A binder for this site on a eukaryotic peptidyl-prolyl cis-trans isomerase has to reconcile two kinds of chemistry. Leucine, methionine, valine and phenylalanine side chains offer a nonpolar surface, but beside them lie histidines and loops rich in acidic and basic residues. Covering the nonpolar part displaces water, and any polar group buried along the way needs a new partner. The mutants below explore this problem with a minibinder of 87 residues. Every structure is a model, and every statement about binding rests on a computed assessment of the interface, with nothing measured.

The target sequence: MSKKGGAKKPAAGGGGDEKLKPASQVKCRHILCEKQSKILEAKTRIDNGEDFATVAREMSEDKARQGGDLGWFPRGRMVGDFEKVAFSLKKGEMSAPVKTAHGYHLIKCEDRK

The starting binder: GLSERERRAFERHIERRLRKFRRRKRRARSAFDAYLTFRRFVRKIVEYAGLPSEDFEDVPEEVGNDPELLRRYIRFLKRRFYELFQQ

At the outset, the binder's second helix supplies most of the interface. Its F32 lies against the target's L70, M78 and F82, while D33 and L36 meet the target's H102. Farther along, binder R39, R40, R43 and K44 pair with the target's acidic E34, E61 and D62, and a binder loop reaches target residues A64 to Q66. Each mutant is made from, and compared with, the best design so far, called the template.

## E54→A

Binder E54 sits in a loop and forms a hydrogen bond to the target's R65 through its backbone. Replacing it with alanine leaves predicted binding essentially unchanged, and the template stays as it is. A54 makes the same bond. Since that contact uses the main chain, the glutamate side chain appears to contribute little.

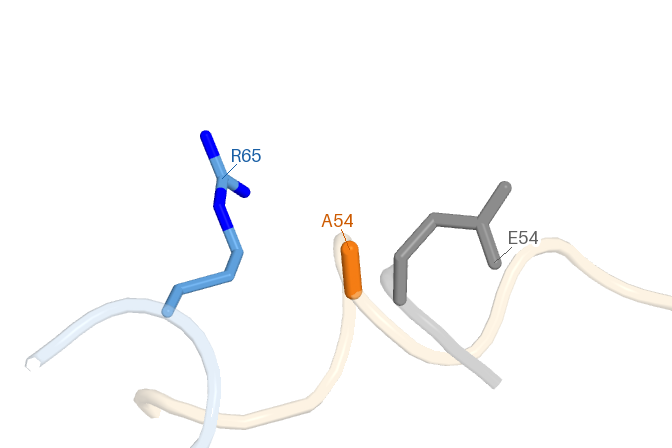
E54→A near target R65, with the old side chain in gray, the new one in orange and the target's residues in blue. Throughout, dashed lines are the polar contacts of just the one model drawn; the description keeps to bonds found in a majority of the models.

## F32→L

In the second helix, binder F32 rests against the target's L70, M78 and F82, and its backbone bonds to that of target R77. Leucine here brings a large predicted loss. The mutant cannot be placed on the target with confidence, so its contacts are unknown. Leucine is hydrophobic too, but it is smaller and lacks a flat ring, which suggests that this patch needs the size or shape of phenylalanine.

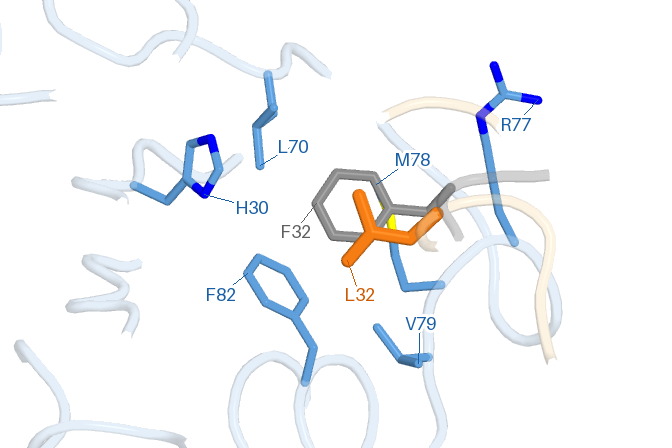
F32→L among target H30, L70, R77, M78, V79 and F82.

## Y35→R

Binder Y35, about a turn along the helix, lies against the target's D62 and forms a hydrogen bond with it. The arginine mutant shows a large predicted gain and becomes the template. R35 makes a salt bridge with D62 and leans on target K63, despite their like charges. Binder F32 now also touches target H30, and binder L36 reaches target L32. Meanwhile, binder R39 gives up its salt bridge to D62, and binder R43 and E57 lose hydrogen bonds to the backbone of target E61 and R65, respectively. The gain could come from the new charge pair, or from removal of a bulky ring that kept the helix from settling. This mutant alone cannot separate the two.

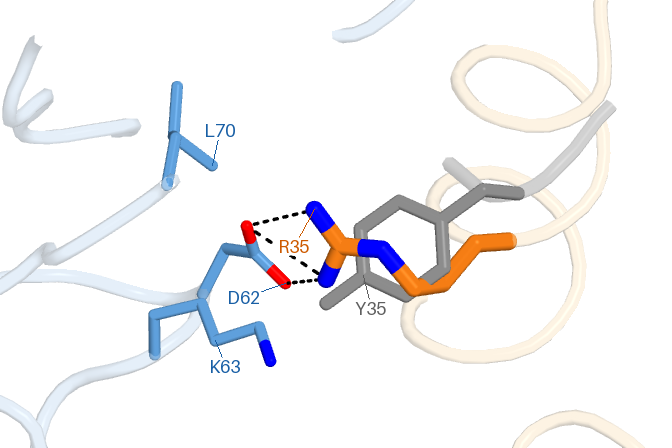
Y35→R beside target D62, K63 and L70.

## L36→Y

In the new template, helical residue L36 fits against the target's L32, D62 and H102. A large predicted loss follows its replacement by tyrosine, and the mutation is dropped. Modelling yields no reliable arrangement of the complex. A plausible reading is that the long, rigid phenol ring does not fit a space that accommodates leucine.

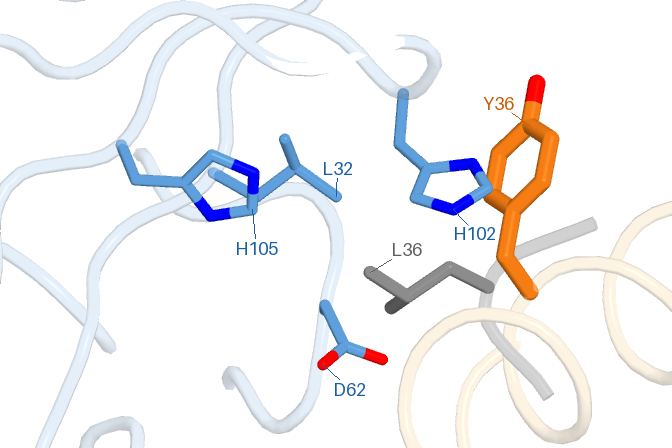
L36→Y with target L32, D62, H102 and H105.

## R29→V

Binder R29 lies in the loop preceding the second helix, where it touches the target's V79. Valine gives a clear predicted loss, so arginine stays. V29 still contacts V79, and the contacts therefore do not explain the result. Arginine's length or charge may matter in a way they fail to capture.

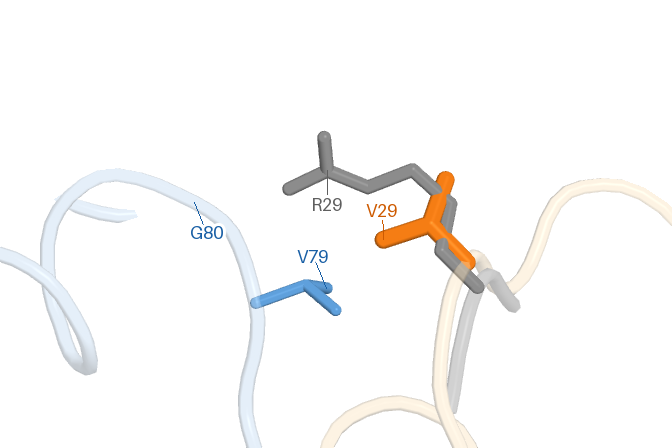
R29→V next to target V79 and G80.

## L36→H

Histidine is now tried in place of binder L36, the neighbor of target L32, D62 and H102. The predicted loss is large, and again no trustworthy complex emerges. Histidine is smaller than tyrosine, but both are flat rings bearing polar atoms. Together they suggest that the position favors an aliphatic side chain, even with polar target residues close by.

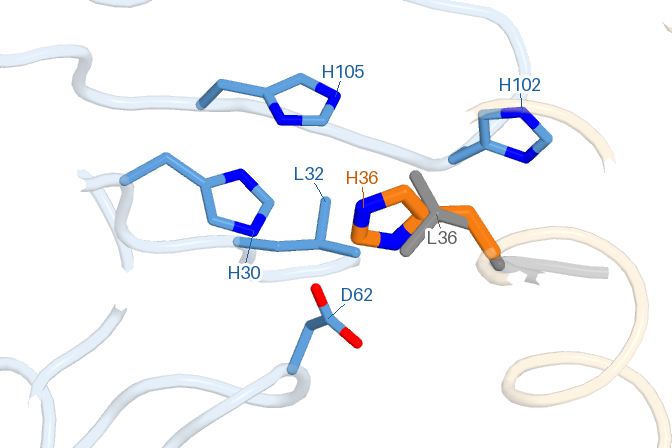
L36→H amid target H30, L32, D62, H102 and H105.

## D33→A

Binder D33, next to F32 in the helix, forms a hydrogen bond with the target's H102. Shortening it to alanine produces a large predicted loss. A33 only grazes H102, and the bond between binder D58 and target Q66 also disappears. A methyl group cannot replace the carboxylate as a partner for histidine, and the distant change hints that D33 helps to orient the binder as a whole.

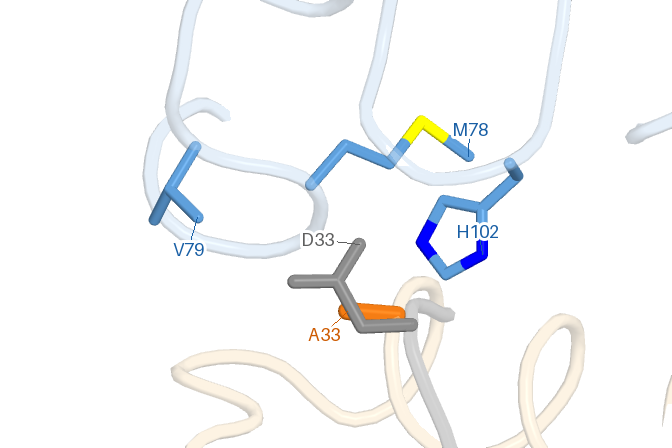
D33→A facing target M78, V79 and H102.

## E57→Y

In the template, the binder's loop residue E57 makes a salt bridge with target R65. With tyrosine in its place, the mutant suffers a large predicted loss and is set aside. Y57 finds no lasting contact with the target. Binder D55 pairs with R65 instead, evidently without making up the difference. The placement of the acid may thus matter as much as the presence of a negative charge in this loop.

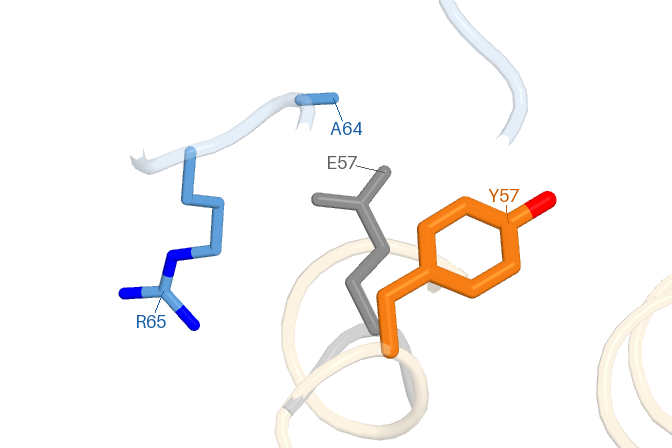
E57→Y near target A64 and R65.

## L36→I

This mutation exchanges binder L36, in contact with target L32, D62 and H102, for its isomer isoleucine. The result is a clear predicted loss, though milder than with either ring. I36 touches the same target residues, and binder R24 gains a hydrogen bond to the backbone of target A101. With size and contacts preserved, shape is the likely cause. Isoleucine branches at the β-carbon, which puts its bulk closer to the backbone and suits a helix somewhat less well.

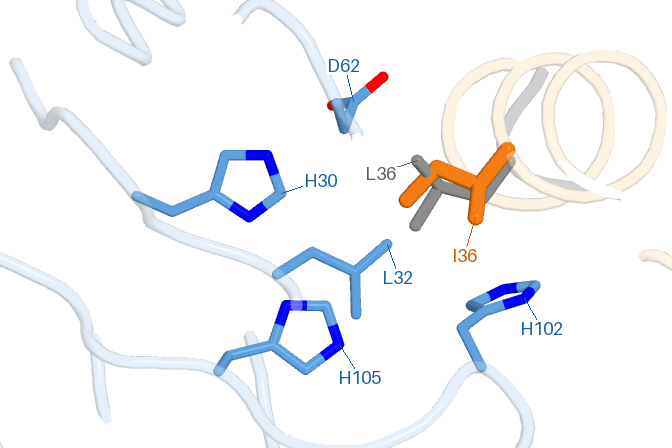
L36→I surrounded by target H30, L32, D62, H102 and H105.

## D33→N

Binder D33, the hydrogen-bonding partner of target H102, is changed to asparagine, which has a similar shape but no charge. A clear predicted loss results, smaller than that for alanine. N33 keeps a hydrogen bond to H102 and also lies against it. The bond probably preserves part of the interaction, while a carboxylate makes the better partner, especially if the histidine carries some positive charge.

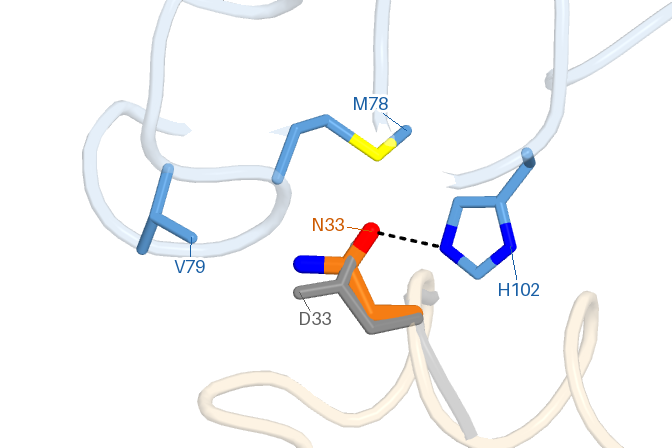
D33→N with target M78, V79 and H102.

## D33→L

Leucine branches at the same point as aspartate, and here it replaces the binder's D33 opposite target H102. The mutant incurs a large predicted loss, with no dependable binding geometry to inspect. As leucine's side chain cannot form hydrogen bonds, the outcome fits a need for polar chemistry that a similar outline does not satisfy.

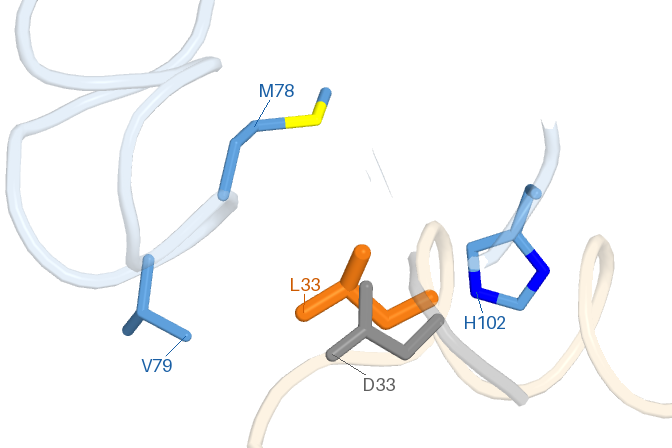
D33→L alongside target M78, V79 and H102.

## T37→M

Binder T37, in the second helix, makes only glancing contact with the target's H102. Methionine brings neither a predicted gain nor a predicted loss, and the template keeps its threonine. Both M37 and binder D33 now press against H102, while the backbone bond from binder E54 to target R65 is lost. These changes may offset each other, or extra contact at this spot may simply be worth little.

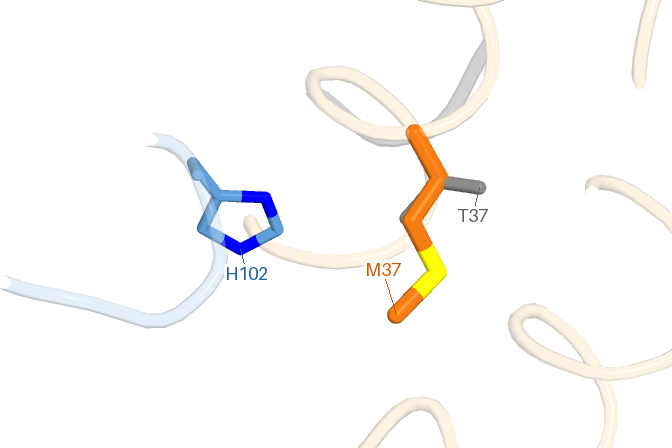
T37→M beside target H102.

## D33→M

Methionine offers a long, flexible substitute for binder D33 and its hydrogen bond to target H102. The outcome is a large predicted loss. M33 merely brushes the target's V79 and H102, and binder S30 no longer bonds to the backbone of target M78. Alanine, leucine and methionine all fare badly despite differing in size and shape, which points to the missing polar group as the common cause.

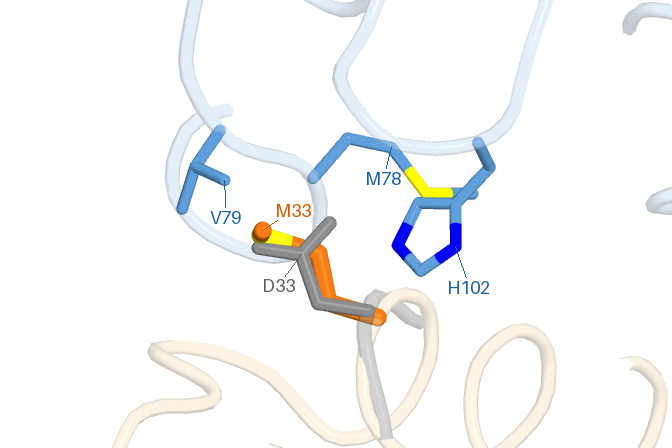
D33→M near target M78, V79 and H102.

## R29→L

The binder's loop residue R29, which rests on target V79, is changed to leucine. As with valine, there is a clear predicted loss. L29 hardly reaches V79, but weaker packing cannot account for both mutants, because valine kept that contact. Both remove a long, positively charged side chain, which may support the loop or the overall electrostatics, although the cause remains uncertain.

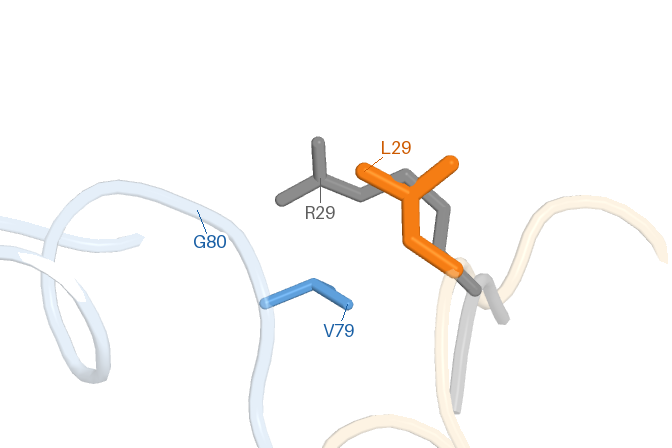
R29→L next to target V79 and G80.

## R35→S

Binder R35 forms a salt bridge with target D62 and lies against target K63. Predicted binding holds about level when it becomes serine, so the template retains arginine. S35 has no persistent target contact, and binder R39 resumes its pairing with D62. Binder S30 shifts its hydrogen bond from the backbone of target M78 to that of R77, and binder F32 regains its own backbone bond to R77. Contacts from F32 to target H30 and from binder R43 to target E34 are lost.

The R35 salt bridge is therefore dispensable in the model, at least when R39 can stand in. Since serine does about as well as arginine, the earlier predicted gain may owe much to removing tyrosine.

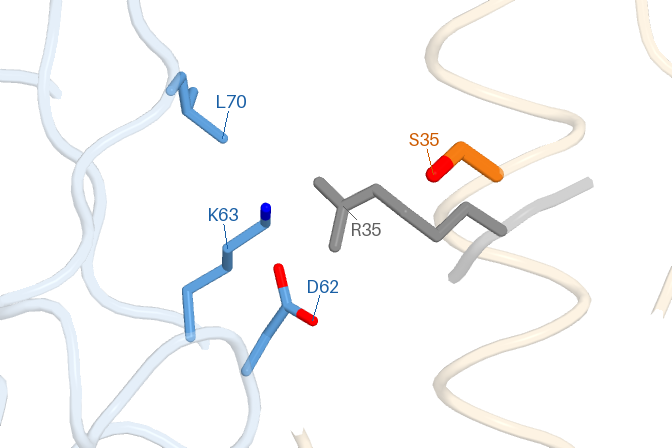
R35→S with target D62, K63 and L70.

## L36→V

Valine shortens binder L36, which spans the target's L32, D62 and H102. This causes a large predicted loss. V36 keeps contact with H102 but no longer reaches L32 or D62. It shares isoleucine's β-branch and has one carbon fewer, so its poorer showing is consistent with a position that requires both the reach and the shape of leucine.

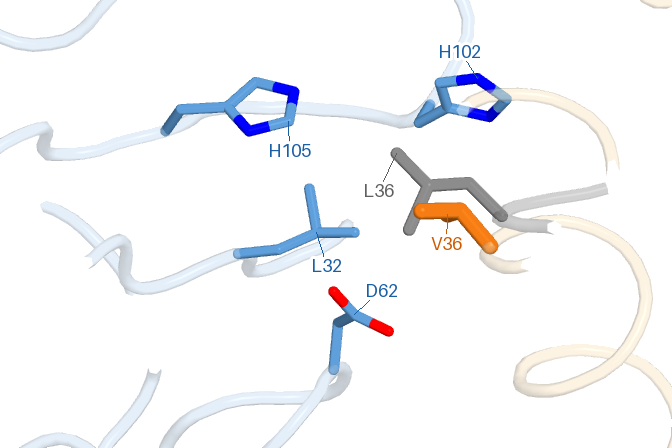
L36→V among target L32, D62, H102 and H105.

## R39→V

With arginine at position 35, the binder's helical R39 only skims the target's D62. Changing it to valine yields a clear predicted gain, and the mutation is carried forward. V39 lightly touches target E61 and D62, while binder R35 keeps its salt bridge to D62 and no longer lies against target K63. No strong new contact explains the improvement. One possibility is that removing an unpaired positive charge, a helical turn from R35, relieves repulsion and crowding.

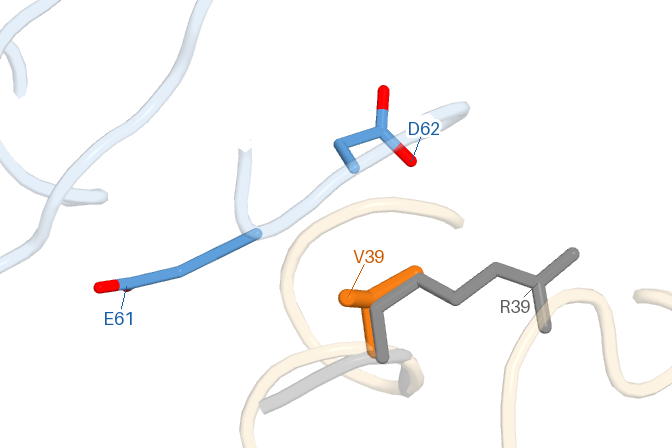
R39→V near target E61 and D62.

## The resulting design

The best design overall is Y35→R/R39→V, with a confidently modelled interface and a large predicted gain over the starting binder.

Its sequence: GLSERERRAFERHIERRLRKFRRRKRRARSAFDARLTFVRFVRKIVEYAGLPSEDFEDVPEEVGNDPELLRRYIRFLKRRFYELFQQ

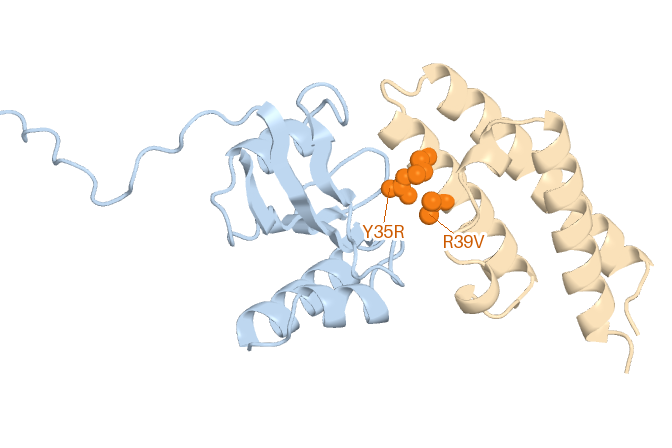
The whole final complex, with the target in pale blue, the binder in pale orange and the side chains of Y35→R/R39→V as orange spheres.

The predictions favor a binder anchored by positions 32, 33 and 36 of its second helix. Position 32 prefers phenylalanine to leucine against the target's L70, M78 and F82. Position 33 needs a hydrogen-bonding partner for target H102, with aspartate ahead of asparagine and nonpolar residues far behind. Position 36 calls for leucine against target L32, D62 and H102, and polar rings or β-branched side chains are best avoided there.

Around this core, the models favor keeping binder E57 paired with target R65 and retaining arginine at binder position 29. Binder R40, R43 and K44 bridge to the target's E34, and R43 also to E61, though none is tested by mutation. Binder position 35 does better with arginine or serine than with tyrosine, and once R35 engages target D62, valine is preferred to a second arginine at 39. Positions 37 and 54 tolerate the substitutions tried. On this computed evidence, the target rewards a closely fitted hydrophobic core and well-placed polar partners more than added bulk or extra charge.